The target is the gamma subunit of sarcosine oxidase from an unclassified Jannaschia, or possibly one domain of it. The binder is a helical minibinder of 65 residues.

Target sequence: MRDLTPLCALGTTAPRIDTIRSLTLTERLDLALASVTARRGRVSDTRAAITALIETDAPAPGRIAGGPLRAIWTGPDQWLIEAPFATHENIEPILRVAVADAATIVEQTDAWVRFDLAGDDVVPVLERLSNLDHGRMTVGSATFTTIHHLRCLLLRDKGRVVLYGPRASAQSLHHAVLTAMGAV

Starting design: MDIEKMSTFELLVYISEVYKEAIKQGKKKEADKEIDEFLEKMKGSFPGKEHLQELIRKLLEVLNQ

Modelled complex:
Amino acid sequence: MRDLTPLCALGTTAPRIDTIRSLTLTERLDLALASVTARRGRVSDTRAAITALIETDAPAPGRIAGGPLRAIWTGPDQWLIEAPFATHENIEPILRVAVADAATIVEQTDAWVRFDLAGDDVVPVLERLSNLDHGRMTVGSATFTTIHHLRCLLLRDKGRVVLYGPRASAQSLHHAVLTAMGAV
Amino acid sequence: MDIEKMSTFELLVYISEVYKEAIKQGKKKEADKEIDEFLEKMKGSFPGKEHLQELIRKLLEVLNQ
């Protein structure tokens, strides 16, 4: 029997969904995550391994590449690999095979909380939360920003904005976003 | 199972599970032969998966440690 002690970052047994007018904020728990950090002088080898695994070119700076198994550029020598948890629970050992000695892999599934913000014009909500030029973000963008002094990773997906933040601060982050949704 | 339609990730997981079980059952030589035959067929058969052979070889190196 699976342990039903709260698995959600917000302390509930099911993902939180909040709706204010046309805006919806959804907690996501169904992703597996691992970071890939290239060793000195091995960025090109690491990109080749990521390309092989995601079956398309590794992402350019500030971009996302791939399908359900995708790579998010997070720095000159660093990527976050994201995939559905149900079919990719073993993401870290497979990444380790692919990169071999070119990069360091760290399992990240429990390091982050993910919230998806969707609805009619999410830009005003985001402008209340961070100083990025949210109107210029295109689908496939990935960038770090600060939200209430939390370092968050913001992704622009089709039809939604994805917000990753520190799992330990999930309640603070959730509150900040929900307050911003109510203020617009 | 149609291995030509599997994603790279799915194929690596599949081969890993089959190879580990073969080693556990003392059938490593048979598994090595089957994988060698599969890799030979791949040389002309899997457009869009140009690095898959290398990934499988790396996987086997890890599994034989």
């Amino acid at each position: 029997m699976r342990d039903l002690t709260p698995l959600c970052a917000l302390g509930t047994t099911a993902p939180r969904i909040d709706t204010i007018r046309s805006l919806t904020l959804t907690e996501r728990l169904d992703l597996a995550l691992a970071s890939v950090t290239a060793r000195r002088g091995r960025v090109s080898d690491t990109r080749a391994a990521i390309t092989a695994l995601i079956e398309t070119d590794a992402p350019a700076p500030g971009r996302i590449a791939g399908g359900p198994l995708r790579a998010i550029w997070t720095g000159p020598d660093q990527w976050l690999i994201e995939a559905p948890f149900a079919t990719h629970e073993n993401i870290e050992p497979i990444l380790r095979v692919a990169v071999a000695d070119a990069a360091t892999i760290v399992e990240q599934t429990d390091a982050w909380v993910r919230f998806d913000l969707a609805g009619d014009d999410v830009v005003p909500v985001l402008e209340r939360l961070s100083n990025l030029d949210h109107g210029r973000m295109t689908v496939g963008s990935a960038t770090f920003t600060t939200i209430h002094h939390l370092r968050c990773l913001l992704l622009r997906d089709k039809g939604r904005v994805v917000l990753y933040g520190p799992r330990a601060s999930a309640q603070s982050l959730h509150h900040a976003v929900l307050t911003a949704m109510g203020a617009v | 199972m149609d291995i030509e339609k599997m994603s790279t990730f799915e194929l690596l997981v599949y081969i890993s599970e089959v190879y580990k079980e073969a080693i556990k059952q003392g059938k490593k030589k048979e598994a090595d032969k089957e994988i060698d035959e599969f890799l030979e067929k791949m040389k002309g058969s899997f457009p869009g998966k140009e690095h898959l052979q290398e990934l499988i070889r790396k996987l086997l190196e890890v599994l034989n440690q």

The site combines helix and loop surfaces. From helix 1, the binder's Thr8 hydrogen-bonds to the target's Glu55, and its Phe9 sits among target residues including Leu69, Ile91 and Ile94. Binder helix 3 lies along the target's Ala52, Val97 and Ala98. All structures and outcomes here are computed, not measured, and real binding may differ.

## Mutant 1: K49R+L59K

With K49R+L59K, affinity is predicted to decrease, so the starting design remains the parent sequence. The binder's Lys49, in a loop, only grazes the target's Glu55, while its Leu59, in helix 3, rests on the target's Val97. The mutant cannot be placed reliably, possibly because Lys59 brings a charge to a nonpolar contact.

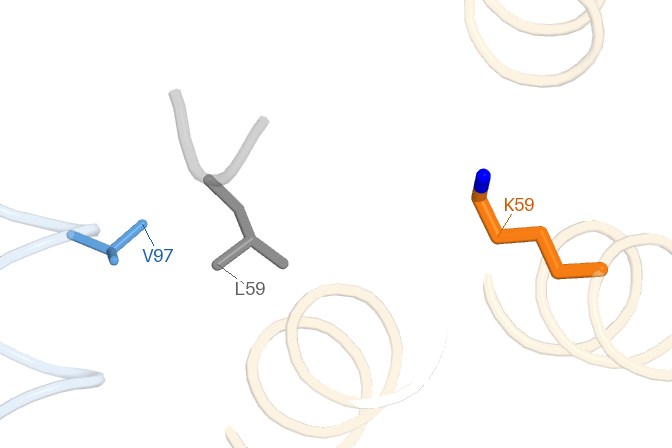
L59K near the target's Val97, overlaid on the parent's pose, with the old side chain gray, the new one orange and target residues blue. Dashes in these pictures mark polar contacts in a single prediction; a bond that most other predictions lack is treated as absent in the text.

## Mutant 2: H51V+K58I

Checked in silico, H51V+K58I looks like a downgrade and is dropped. In helix 3, the binder's His51 touches the target's Ala52, and its Lys58 hydrogen-bonds to the backbone of the target's Ala98. An isoleucine side chain cannot make that bond, which may matter, but the mutant's position is uncertain.

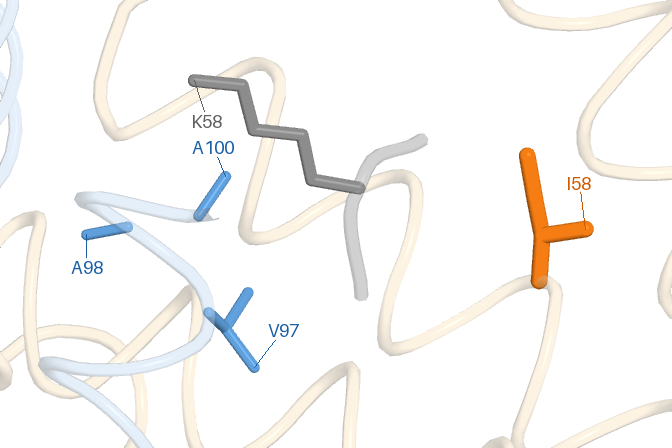
K58I near the target's Val97, Ala98 and Ala100, overlaid on the parent's pose.

## Mutant 3: E17S

With E17S, the binder is expected to bind more tightly, and this becomes the parent sequence. Glu17, in binder helix 1, has no stable contact, whereas Ser17 brushes the target's Asn90. The binder's Phe9 trades the target's His88 and Ile91 for Ala83 and Thr87, and its Val13 also reaches Thr87. The smaller, uncharged serine may let the helix settle against this loop.

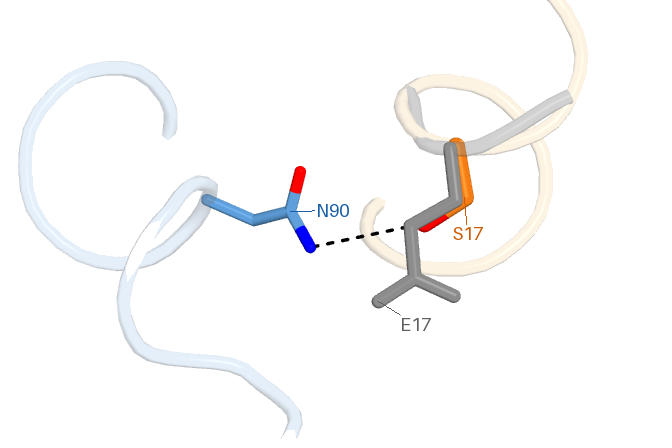
E17S beside the target's Asn90, with the old binder overlaid on the new pose.

## Mutant 4: V13I+K20Y

The predicted outcome of V13I+K20Y is a large loss of binding, and neither swap is kept. In helix 1, the binder's Val13 contacts the target's Thr87, Asn90 and Ile94, and its Lys20 hydrogen-bonds to the backbone of the target's Glu89. No dependable pose emerges. Crowding at position 13 or removal of the lysine's amine could be responsible.

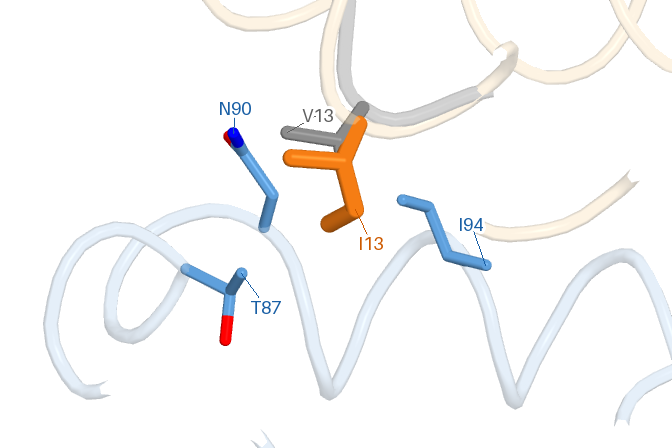
V13I among the target's Thr87, Asn90 and Ile94.

## Mutant 5: V13D+N64S

For V13D+N64S, the computed call is much better, making it the new parent sequence. The binder's Asp13 keeps valine's contact with the target's Thr87, gives up Ile94 and hydrogen-bonds to Asn90. The binder's Lys20 also bonds to Asn90, its Ser16 switches from bonding to simply touching that residue, and its Phe9 regains the target's Ile91. Position 64, in helix 3, has no stable contact either way. The polar network is thus the likelier cause, though the swaps are not separated.

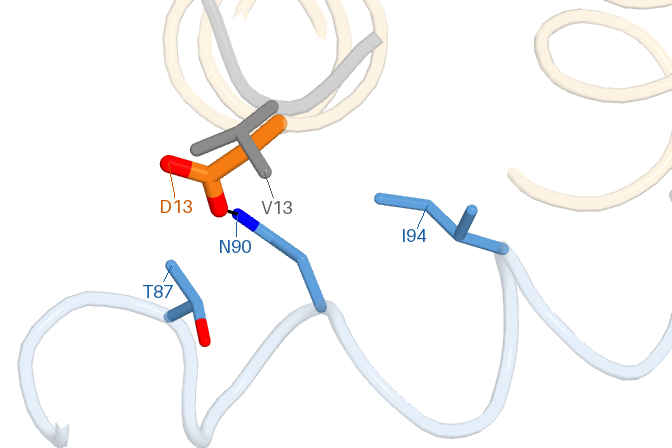
V13D with the target's Thr87, Asn90 and Ile94.

## Mutant 6: D13E+K20M

Relative to the parent sequence, D13E+K20M is predicted to bind far worse and is discarded. The binder's Asp13 and Lys20 both hydrogen-bond to the target's Asn90. Glutamate lengthens the acid, and methionine removes the amine. Either could upset the network, but the model cannot settle on a pose.

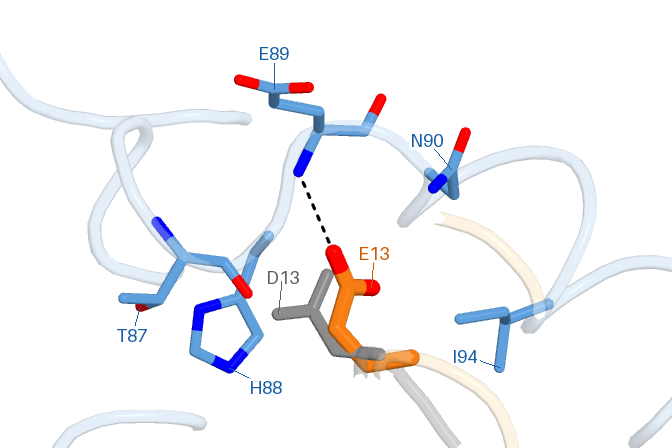
D13E beside the target's Thr87 to Asn90 loop and Ile94.

## Mutant 7: T8F+K20Y

With T8F+K20Y, affinity is expected to fall sharply, so the parent sequence stands. Phenylalanine lacks the hydroxyl that the binder's Thr8 offers the target's Glu55, and tyrosine replaces the binder amine that reaches the target's Glu89 and Asn90. The pose is unreliable, and these bulky rings may suit their polar surroundings poorly.

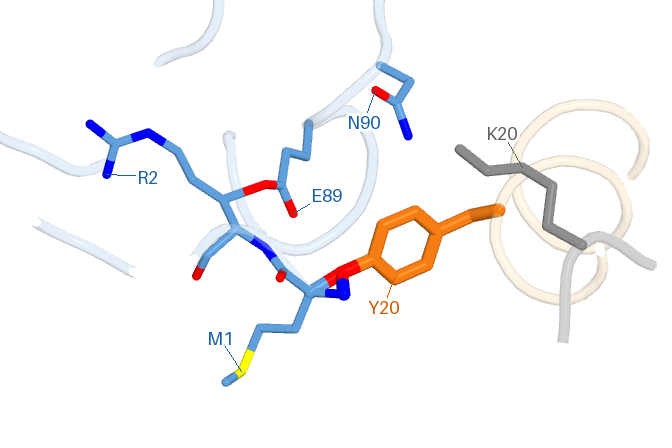
K20Y near the target's Met1, Arg2, Glu89 and Asn90.

## Mutant 8: S7R+L59D

In silico, S7R+L59D looks like a major downgrade and is not retained. The binder's Ser7, in a loop, only skims the target's Glu55, while its Leu59 now lies against the target's Pro93 and Ile94. No clear placement results. Burying aspartate against these nonpolar residues would plausibly be costly.

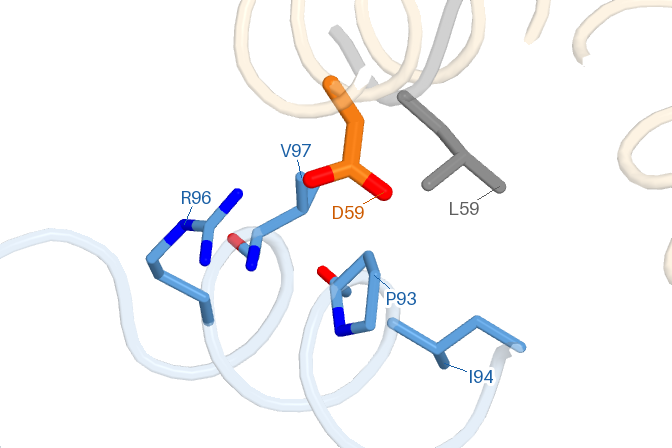
L59D near the target's Pro93, Ile94, Arg96 and Val97, overlaid on the parent's pose.

## Mutant 9: D13L+S17K

With D13L+S17K, the binder is expected to bind much less tightly, and both swaps are dropped. In the parent sequence, Asp13 and Ser17 each hydrogen-bond to the target's Asn90. Leu13 touches the target's Thr87, Asn90 and Ile94 without such bonds, and Lys17 only grazes Ala86 and Asn90. The binder's Ser16 gains a bond to Asn90, apparently too little to compensate, and its Phe9 loses the target's Ile91.

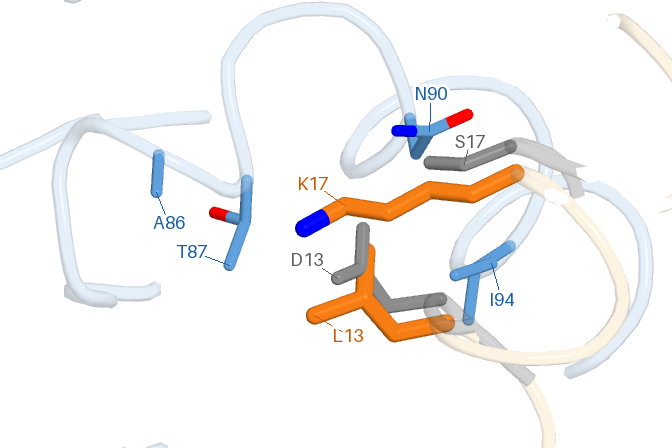
D13L+S17K with the target's Ala86, Thr87, Asn90 and Ile94.

## Mutant 10: F9E

The modelled outcome of F9E is a large loss of binding, so the swap is rejected. The binder's Phe9 fills a largely hydrophobic pocket formed by the target's Leu69, Ala83, Thr87, Ile91 and Ile94. With glutamate, no convincing pose remains. This lone swap suggests that the pocket needs nonpolar bulk and tolerates an acid poorly.

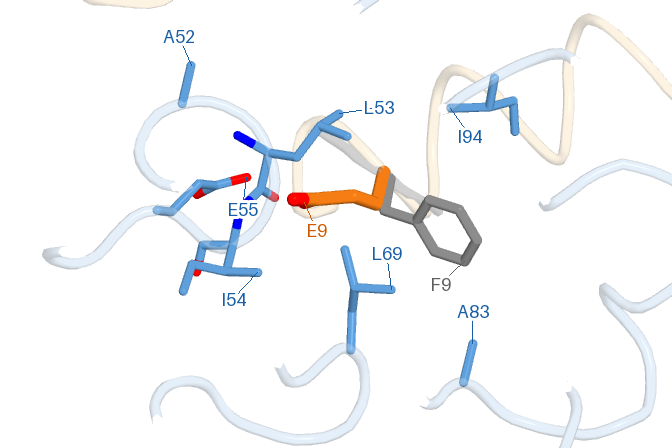
F9E near the target's Leu53, Leu69, Ala83 and Ile94, overlaid on the parent's pose.

## Mutant 11: F9W+D13E

For F9W+D13E, the predicted call is much worse, and the parent sequence is unchanged. The binder's Trp9 reaches the target's Leu53, His88 and Leu95 but leaves Ala83 and Thr87. Its Glu13 hydrogen-bonds to the target's Asn90 and the Glu89 backbone, while its Thr8 sits less snugly on the target's Glu55. The contacts do not readily explain the loss, though the larger side chains may shift helix 1.

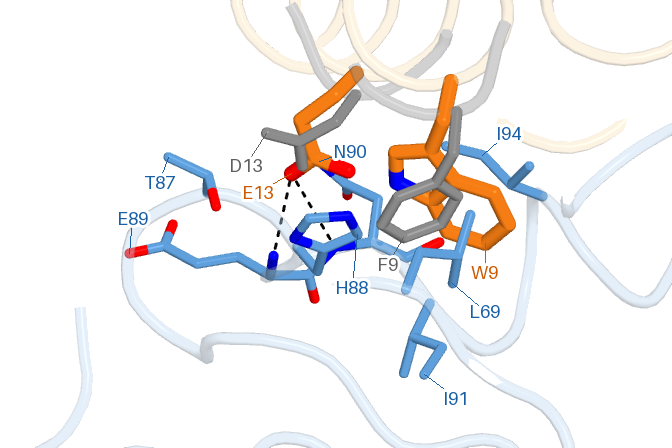
F9W+D13E with the target's Leu69, Thr87 to Ile91, and Ile94.

## Mutant 12: T8I+Q53P

Relative to the parent sequence, T8I+Q53P is predicted to bind better and takes its place. The binder's Ile8 loses threonine's side-chain hydrogen bond to the target's Glu55 but keeps the backbone bond and close contact. The binder's Lys49 gains a salt bridge to Glu55, which may more than repay that loss. Position 53, in binder helix 3, has no stable contact before or after, and neither swap can be credited alone.

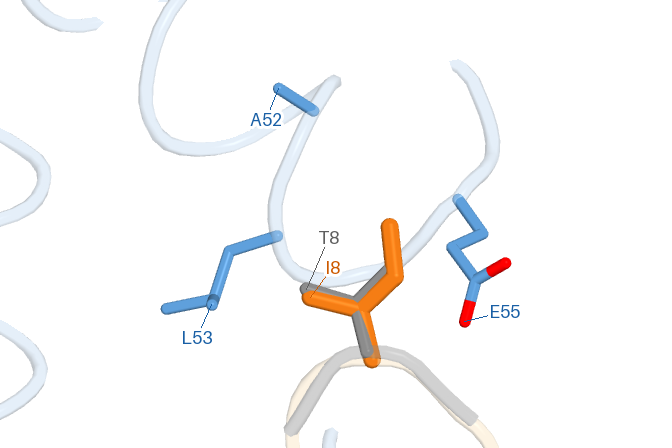
T8I beside the target's Ala52, Leu53 and Glu55.

## Mutant 13: D13M+V62I

With D13M+V62I, affinity is predicted to drop steeply, so neither swap is carried forward. The binder's Met13 touches the target's Thr87, Asn90 and Ile94 but lacks aspartate's hydrogen bonds, and its Phe9 loses the target's Ile91. In helix 3, Ile62 keeps the target's Val97 and adds Arg96. The extra contact seemingly cannot replace the bonds to Asn90.

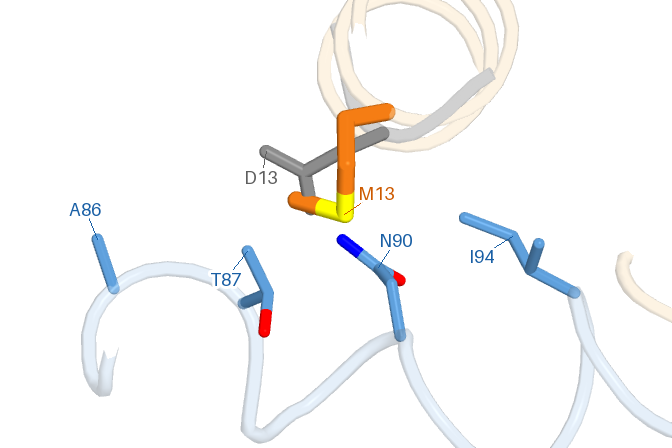
D13M with the target's Ala86, Thr87, Asn90 and Ile94.

## Mutant 14: F9I+K49R

Checked in silico, F9I+K49R looks like a downgrade and is set aside. The binder's Arg49 preserves the salt bridge, but its Ile9 misses the target's Ala83 and Ile91, suggesting an underfilled pocket. The binder's Ile8 and Lys20 lose their hydrogen bonds to the target's Glu55 and Glu89, respectively, although its His51 gains one to the target's Ala52.

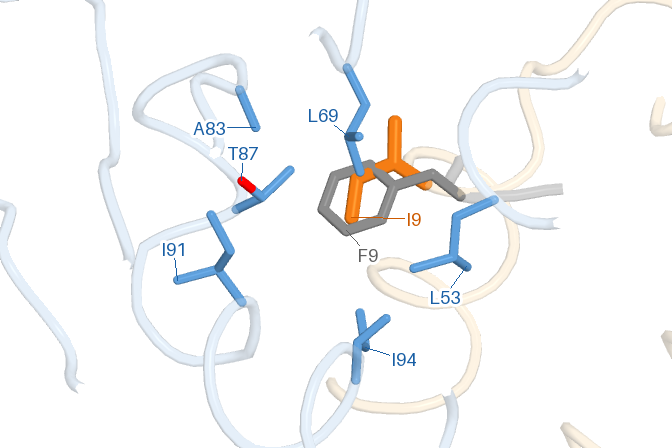
F9I among the target's Leu53, Leu69, Ala83, Thr87, Ile91 and Ile94.

## Mutant 15: I8N+L59Y

With I8N+L59Y, the binder is expected to bind far less tightly, and the parent sequence stays. Asparagine replaces the binder's Ile8 against the target's Glu55, and tyrosine replaces its Leu59 against the target's Pro93, Ile94 and Val97. The ring may be too large for that patch, but the uncertain pose leaves the cause open.

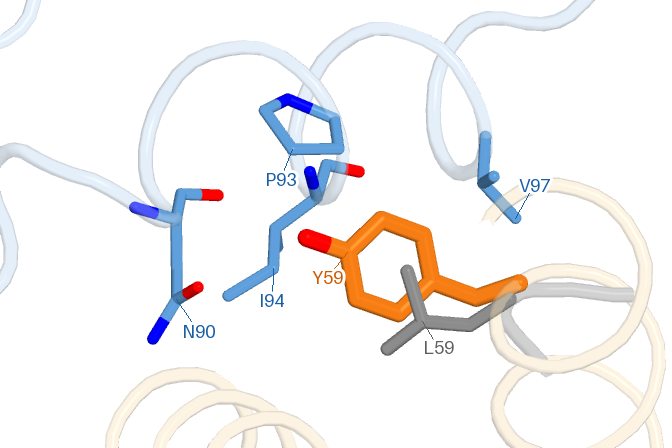
L59Y near the target's Asn90, Pro93, Ile94 and Val97, overlaid on the parent's pose.

## Mutant 16: D13L+L59P

The computed outcome of D13L+L59P is a large loss of binding, and the mutant is discarded. Leucine removes the binder's acid beside the target's Asn90. Proline removes the side chain covering the target's Pro93, Ile94 and Val97, and may distort binder helix 3. No trustworthy pose is found.

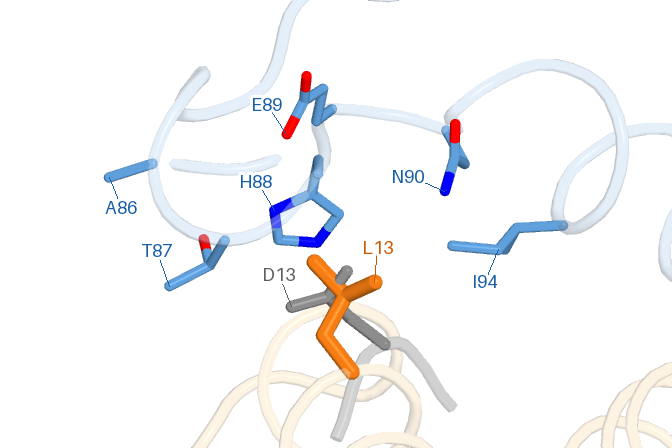
D13L beside the target's Ala86 to Asn90 loop and Ile94.

## Mutant 17: S16A+L59A

For S16A+L59A, the predicted call is much worse, so neither swap is kept. The binder's Ser16, in helix 1, loses its hydroxyl beside the target's Asn90, and its Leu59 shrinks to a methyl group. The mutant cannot be positioned reliably. Alanine suits helices but is probably too small to cover the target's nonpolar patch.

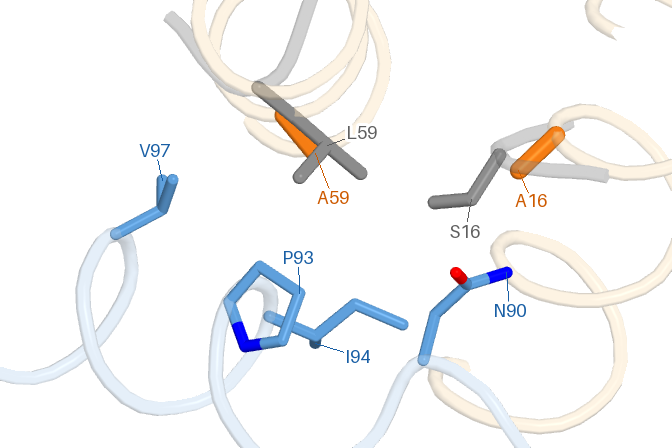
S16A+L59A near the target's Asn90, Pro93, Ile94 and Val97.

## Mutant 18: D13V+S17K

Relative to the parent sequence, D13V+S17K is predicted to bind worse and is dropped. The binder's Val13 touches the target's Thr87 and Asn90 without hydrogen bonding, and its Lys17 only skims the target's Ala86 and Asn90. The binder's Phe9, Ser16 and Lys20 lose the target's Ile91, Asn90 and Glu89 backbone, respectively. A loosened polar network is again the likely explanation.

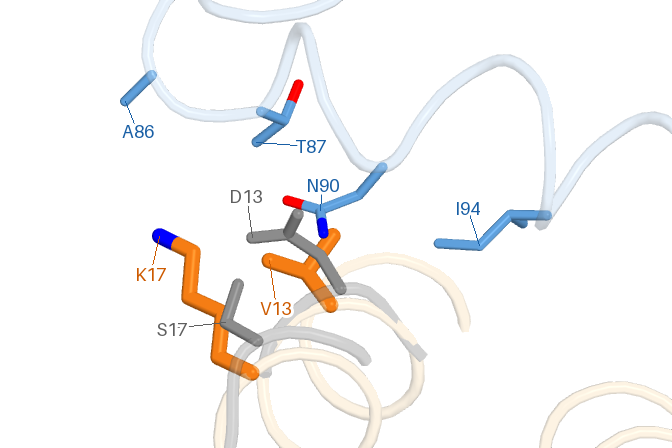
D13V+S17K with the target's Ala86, Thr87, Asn90 and Ile94.

## What the predictions favor

The best design is mutant 12, carrying T8I+V13D+E17S+Q53P+N64S. It has a confidently modelled interface and is predicted to bind far better than the starting design.

Final design: MDIEKMSIFELLDYISSVYKEAIKQGKKKEADKEIDEFLEKMKGSFPGKEHLPELIRKLLEVLSQ

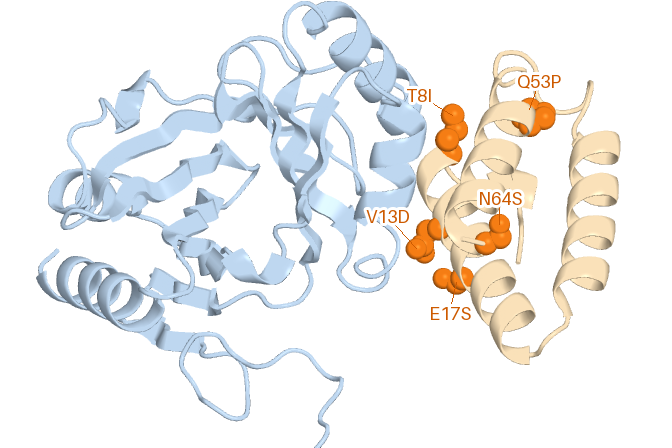
The final complex, with the target pale blue, the binder pale orange and side chains that differ from the start as orange spheres.

The predictions favor phenylalanine at binder position 9, in the pocket lined by the target's Leu69, Ile91 and Ile94. They also favor leucine at 59, flanked by Leu12, Leu55, Val62 and Leu63, over the target's Pro93, Ile94 and Val97.

The target's Asn90 appears to want polar partners: a short acid at binder position 13, serines at 16 and 17, and lysine at 20, which also reaches the target's Glu89 backbone. The target's Glu55 is served by the backbone of the binder's Ile8 and a positive charge at 49.

The models argue against an acid at binder position 9 and long, charged residues at 17. Since the remaining evidence comes from paired swaps, they argue more tentatively against resizing Phe9, making Asp13 longer or nonpolar, removing the amine of Lys20, and replacing Leu59 with a charged, aromatic, very small or helix-breaking residue.